A phenylalanine on a loop of archaeal elongation factor 1-beta is the landmark of this site, with side chains from a 91-residue minibinder gathered around it. Every structure and binding outcome here is a computed estimate, and none has been measured.

The target: MSEVIISFRIMPESTDTDMEKLRERAETIISKAGEIGKVEIQPVAFGLKAIIIHAVMDESKGSPDNVEEELNQLEEVNRAEIIDVRRTVDI

The starting binder: SRAMRRLQRVLKKLDPPVGEVILFAARGEIGFDKDEMVEYLVKDGNLTIEQVRELIEVFEEFVREDPNNQTYRDLLEVFRRLLERLKEQHQ

Predicted starting complex, target first:
């Protein structure tokens, strides 16, 4: 058992960024390393918004840091970072 | 420029999304009311006095390089007011 819930916060490159396209590209990247659980659009301030993606990842198979790095390489992304890591509870 | 590189270093250390708000404001991508920006940074910024002083120095350089840029002038005023607010909290 080595599943964790990783929460990514993704800030767009500009206020003109197509947030649906960014969401889809981010989900594609994260899906290679885990399973998408929940996706939210969070208002920040002054009309700026962030995407929050919660994903379940297997520690033995994926590297959250590598996913974070790949997200940061997207031209639509100003900054992506892991904001939370939680262990799943055994059933 | 040297001032832009210094700004980027300061902004990277700020809690997301605060650095992005400042960056996008400085680039003219978001509009803001000065009073509202001061209140936002007081409530959510988690900036230290030292960080605010560094932002003031950076924006003094920006204003010197581009004296007609109202956005830089407005942000400089915001940071000066923020500094005064943070000093009051240290009583």
């Amino acid at each position: 058992m080595s599943e964790v819930i990783i929460s990514f916060r993704i800030m767009p490159e500009s206020t003109d960024t197509d947030m649906e396209k960014l969401r889809e590209r981010a989900e594609t990247i994260i899906s290679k390393a885990g399973e998408i659980g929940k996706v939210e659009i969070q208002p920040v301030a002054f009309g700026l918004k962030a995407i929050i993606i919660h994903a379940v990842m297997d520690e033995s198979k994926g590297s959250p840091d590598n996913v974070e790095e790949e997200l940061n390489q997207l031209e639509e992304v100003n900054r992506a970072e892991i904001i939370d890591v939680r262990r799943t509870v055994d059933i | 420029s040297r001032a832009m590189r210094r700004l980027q270093r300061v902004l990277k250390k700020l809690d997301p999304p605060v650095g992005e708000v400042i960056l996008f404001a400085a680039r003219g991508e978001i509009g803001f009311d000065k009073d509202e920006m001061v209140e936002y940074l007081v409530k959510d910024g988690n900036l230290t006095i030292e960080q605010v002083r560094e932002l003031i120095e950076v924006f003094e350089e920006f204003v010197r390089e581009d004296p007609n840029n109202q956005t830089y002038r407005d942000l400089l005023e915001v940071f000066r007011r923020l500094l005064e607010r943070l000093k009051e909290q240290h009583q």

That phenylalanine is the target's F46, contacted by the binder's V21, I30, F32, M37 and Y40. Each mutant is made from, and compared with, the best design so far, called the template.

Carrying V21Y, the binder is predicted to bind far more weakly than the template. Valine on helix 2 rests against target F46, while the tyrosine version finds no reliable placement. The large ring probably lacks room there.

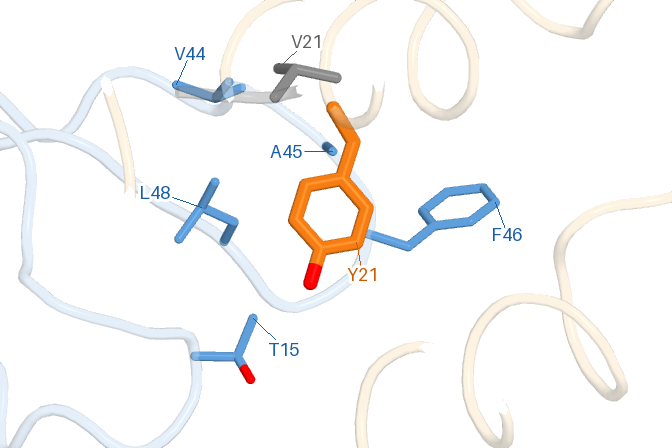
V21Y near target A45, F46 and L48, with the old side chain gray, the new one orange and target residues blue. These views use one predicted model apiece and draw its polar contacts as dashes; the discussion ignores those that don't recur across predictions.

Predicted binding by the E29L+Y40V mutant trails the template's. Loop residue E29 contacts target S14 and hydrogen-bonds to the T15 backbone, while Y40 on helix 3 covers target A45 and F46. The mutant's docking is uncertain, and either swap could be responsible.

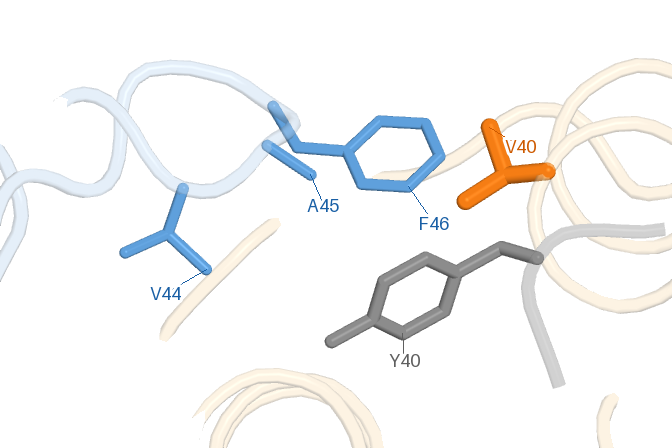
Y40V beside target V44, A45 and F46.

The binder bearing F24I+Y40K is expected to stick far worse than the template. It gives up two rings, F24 against target E13, S14 and L48, and Y40 against target A45 and F46. No convincing complex forms, perhaps because lysine suits that greasy patch poorly.

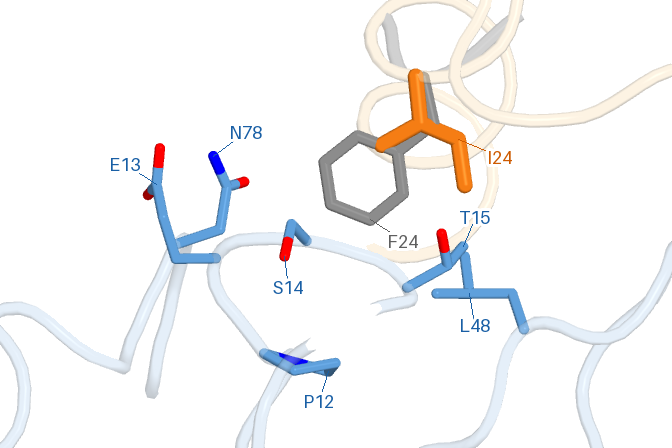
F24I, laid onto the template's pose, near target E13, S14 and L48.

With L23F, predicted binding is essentially unchanged. Leucine and phenylalanine on helix 2 both just graze target N78, so the ring seems to have little to grip. A backbone hydrogen bond from binder K12 to target R79 disappears, and the template keeps L23.

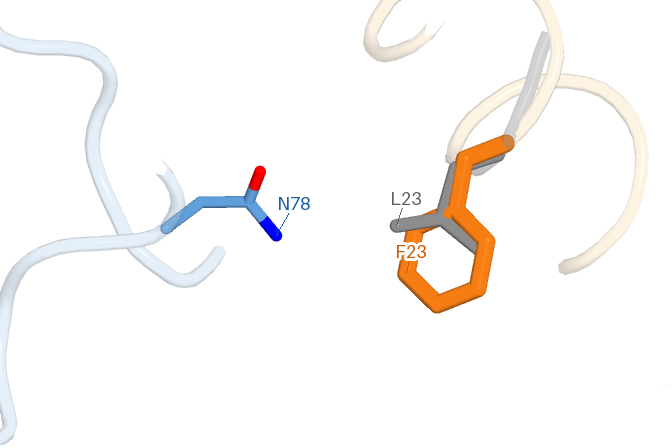
L23F next to target N78.

Computed binding by E20R+M37R falls far behind the template's. E20 on helix 2 contacts target M11 and forms a salt bridge with R79, and M37 on helix 3 meets target F46. The mutant cannot be placed reliably. Charge repulsion at one arginine and charge burial at the other are both plausible causes.

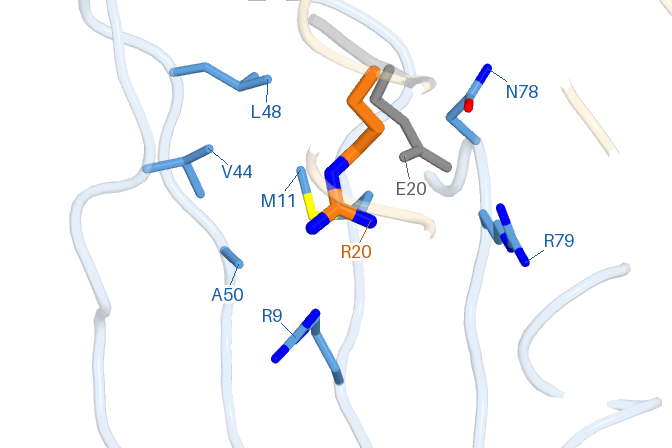
E20R, laid onto the template's pose, near target R9, M11 and R79.

The binder with L14E+P17F is predicted to hold on worse than the template. Loop residue L14 only brushes target R79, whereas P17, early in helix 2, nestles against target M11 and V44. A ring may crowd that spot, but the mutant's pose is too doubtful to tell.

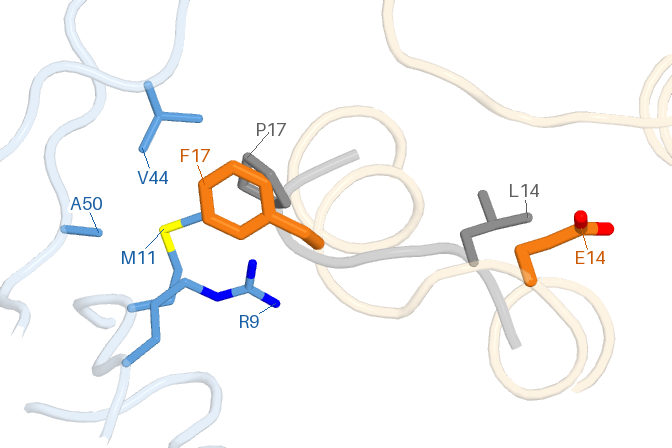
P17F and L14E with target R9, M11 and V44.

Carrying E29D, the binder matches the template in modelled binding. The shorter acid loses contact with target S14 but still has a backbone hydrogen bond to T15, which may be enough for this loop. The swap is not kept.

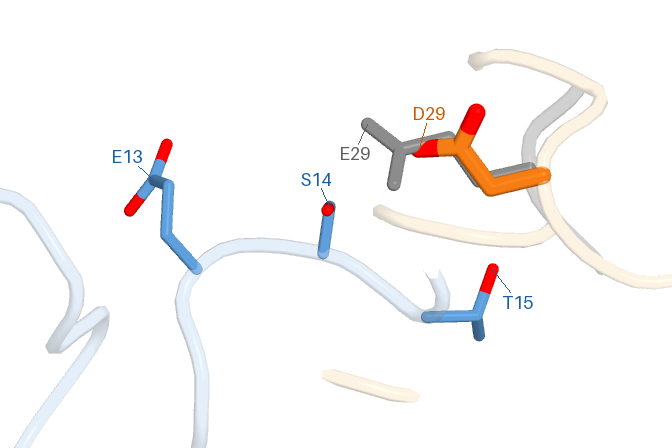
E29D alongside target E13, S14 and T15.

Predicted binding by the F32I mutant resembles the template's. This loop position loses its steady contact with target F46, while binder P16 gains one with target R9. The ring appears dispensable, though the template retains it.

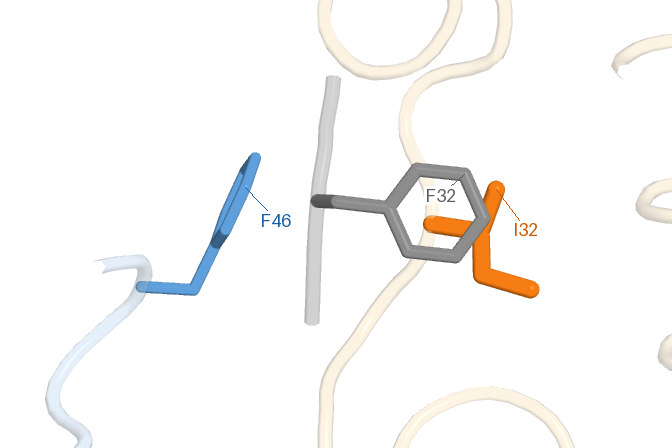
F32I near target F46.

The binder bearing F24L+G31Y is expected to stick better, and becomes the template. L24 keeps target L48 but lets go of E13 and S14, and Y31 in the loop, like the glycine, only skims target F46. Elsewhere, binder D15 gains a salt bridge to target R9, and binder E36 reaches F46. Binder E20 trades its salt bridge with target R79 for contact with L48, and binder K12 and R27 lose hydrogen bonds. Neither swap can be credited alone.

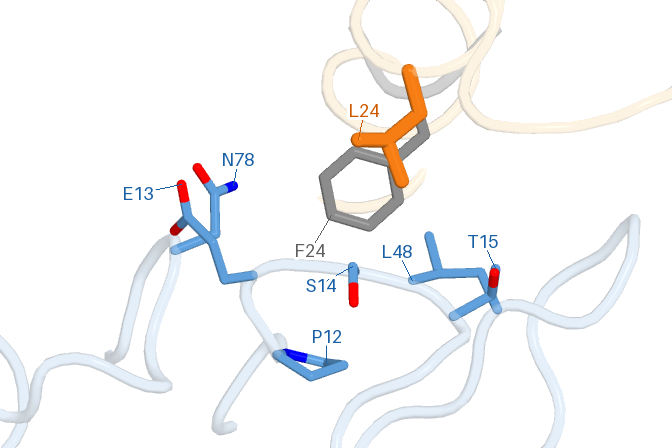
F24L among target E13, S14 and L48.

With R27D+M37K, predicted binding is severely impaired. R27 on helix 2 has no steady contact in this template, but M37 lies against target F46. No dependable pose emerges, and a charge beside that ring is again a suspect, although the swaps are not separated.

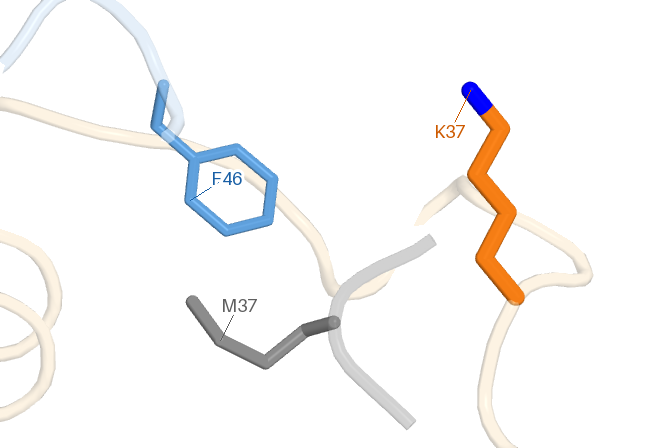
M37K, laid onto the template's pose, beside target F46.

Computed binding by E20A+E29K lags far behind the template's. E20 contacts target M11, L48 and N78 and hydrogen-bonds to N78, whereas alanine retains only M11. Position 29 merely grazes the target before and after. Binder L24 and R27 pick up target E13, while binder D15 loses its salt bridge. The space left at position 20 may explain part of the drop.

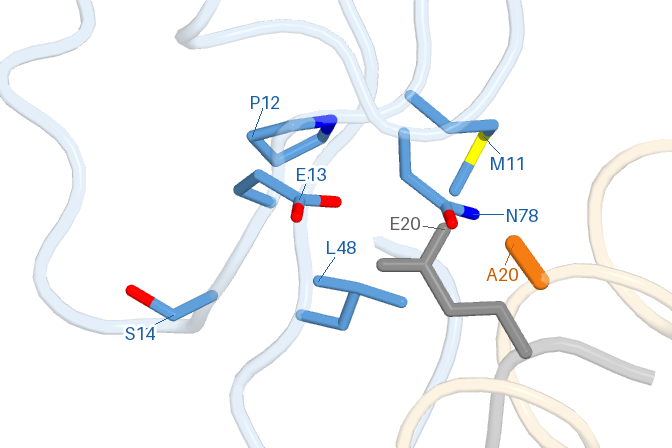
E20A facing target M11, L48 and N78.

The binder with P16V+Y31G is predicted to hold on better, and is the new template. At the start of helix 2, proline contacts target R79 and E81, and valine keeps R79. Position 31 returns to glycine, still hardly reaching target F46, and binder D15 loses its salt bridge to target R9. These contacts do not explain the gain.

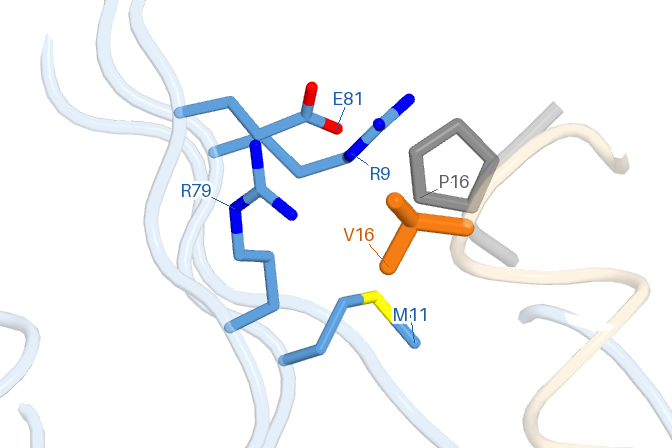
P16V near target M11, R79 and E81.

Carrying E20K, the binder is far weaker than the template in modelled binding. The glutamate's contacts with target M11, L48 and N78 give way to an uncertain pose. A positive charge is probably unwelcome so near target R79.

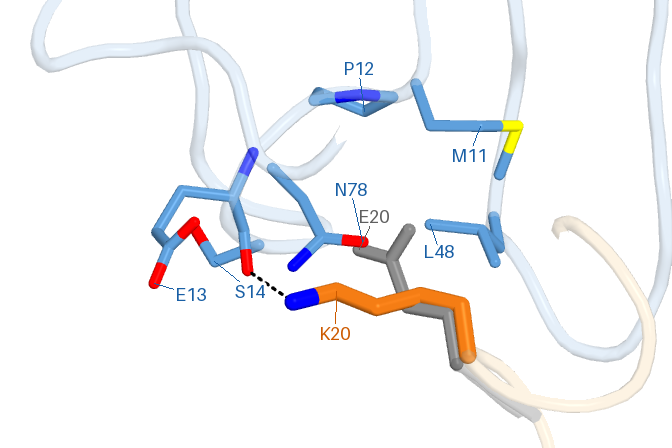
E20K with target M11, L48 and N78.

Predicted binding by the E20W mutant surpasses the template's, and the swap is carried forward. Tryptophan keeps the glutamate's contacts with target M11, L48 and N78, adds P12, V44 and K49, and hydrogen-bonds to the P12 backbone instead of N78. Its broad ring and NH donor seem to suit a largely nonpolar surface with a carbonyl at the edge. Binder R27 also gains a salt bridge and hydrogen bond to target E13, binder V16 takes over target M11 from P17, and binder E36 releases F46.

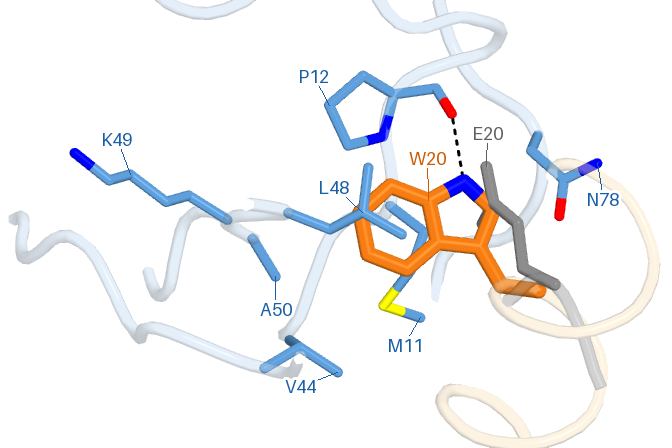
E20W amid target M11, P12, V44, L48, K49 and N78.

The binder bearing E29I+E36P is expected to stick far worse than the template. Here E29 contacts target S14 and hydrogen-bonds to both backbone and side chain of T15, while E36 brushes target F46. Neither replacement makes steady contact, the binder shifts, and its R27 and I30 lose target E13 and F46. Isoleucine's side chain cannot hydrogen-bond and proline may distort helix 3, so both could contribute.

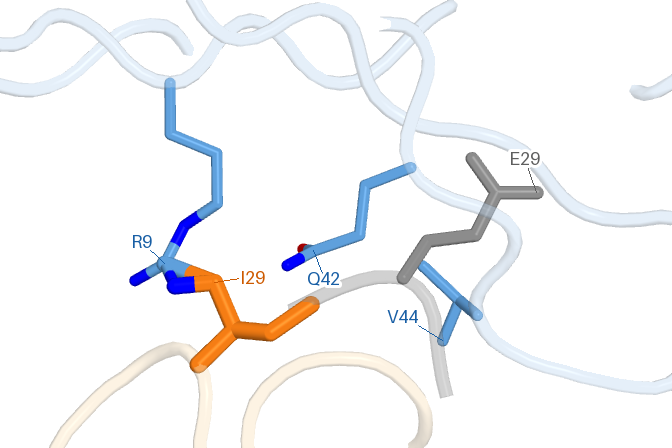
E29I, with the old binder laid onto the new pose, and target R9, Q42 and V44.

With V16Q+M37S, predicted binding drops steeply. V16 now lies against target M11, R79 and E81, and M37 against target F46. Both become polar, and no trustworthy complex results, plausibly because hydrophobic contact is lost.

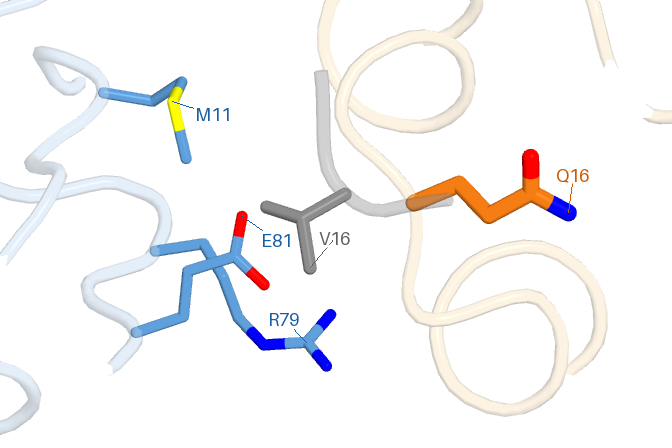
V16Q, laid onto the template's pose, near target M11, R79 and E81.

Computed binding by P17A falls short of the template's. Proline leans on target R9, whereas alanine only skims R9, M11 and V44. The proline ring likely supplies useful bulk, and may also steady the first turn of helix 2.

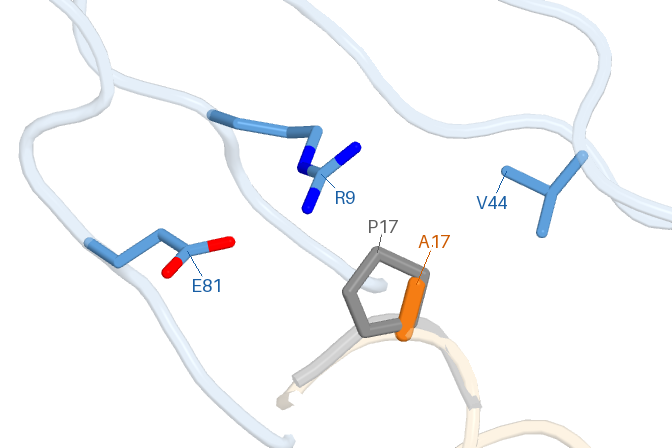
P17A near target R9, V44 and E81.

The binder with V21L is predicted to hold on worse than the template. Leucine keeps valine's contacts with target F46 and L48 and adds A45, and binder E36 regains F46. However, binder W20 loses target K49 and binder I30 loses F46, suggesting that the larger side chain displaces its neighbours.

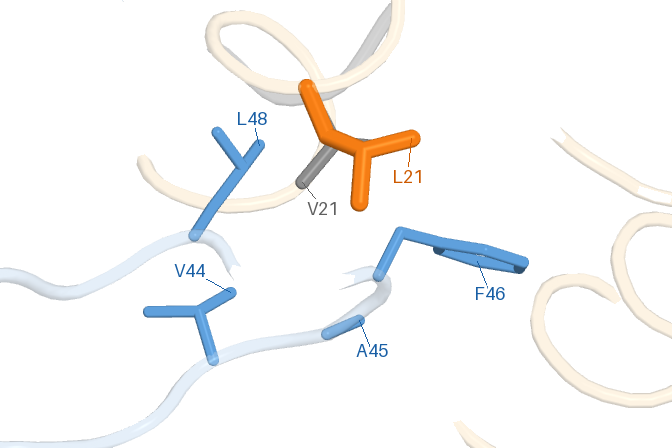
V21L against target A45, F46 and L48.

Carrying E29Y, the binder is greatly impaired in predicted binding. The glutamate's hydrogen bonds to target T15 and contact with S14 give way to an unreliable pose. Since aspartate is tolerated in an earlier template, this polar loop seems to prefer an acid to a bulky ring.

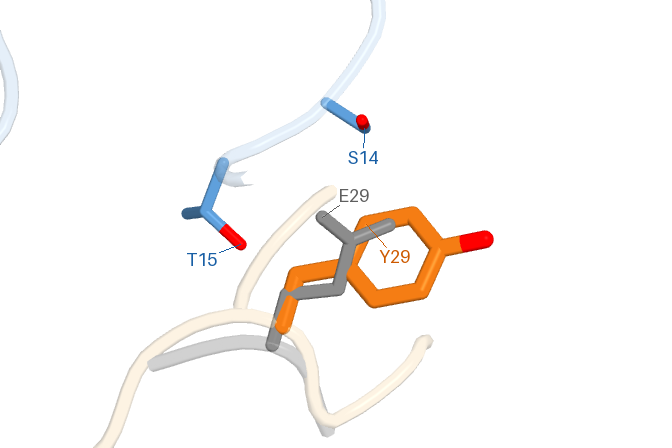
E29Y, laid onto the template's pose, beside target S14 and T15.

The best design carries P16V+E20W+F24L and is predicted to bind far better than the start, with a confidently modelled interface.

Its sequence: SRAMRRLQRVLKKLDVPVGWVILLAARGEIGFDKDEMVEYLVKDGNLTIEQVRELIEVFEEFVREDPNNQTYRDLLEVFRRLLERLKEQHQ

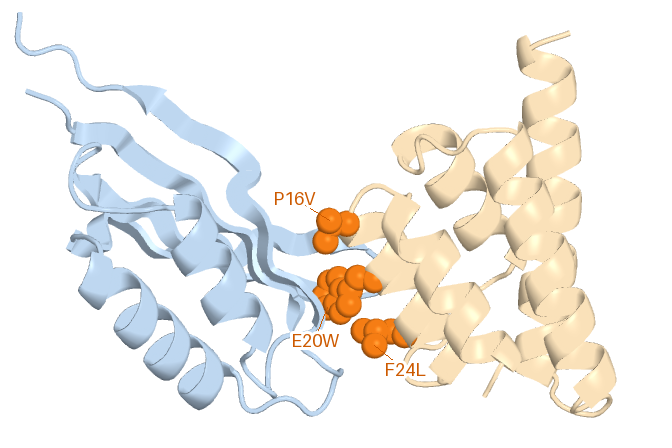
The final complex, with the target pale blue, the binder pale orange and side chains that differ from the start as orange spheres.

For this target, the predictions favor a hydrophobic collar around its F46 and L48, built from the binder's V21, L24, I30, M37 and Y40, with F32 more negotiable. They favor tryptophan at binder position 20, spanning target M11 to L48 and bonding to the P12 backbone. Compact V16 and P17 cover the strand surface around target R9, M11 and R79. At the polar edge, binder R27 pairs with target E13, and an acid at position 29 engages target T15.

The clearest things to avoid, by these predictions, are enlarging V21, trimming P17 to alanine, and placing lysine at 20 or tyrosine at 29. Charged or polar replacements for M37 and loss of the Y40 ring also look unfavorable, though that evidence comes only from paired swaps.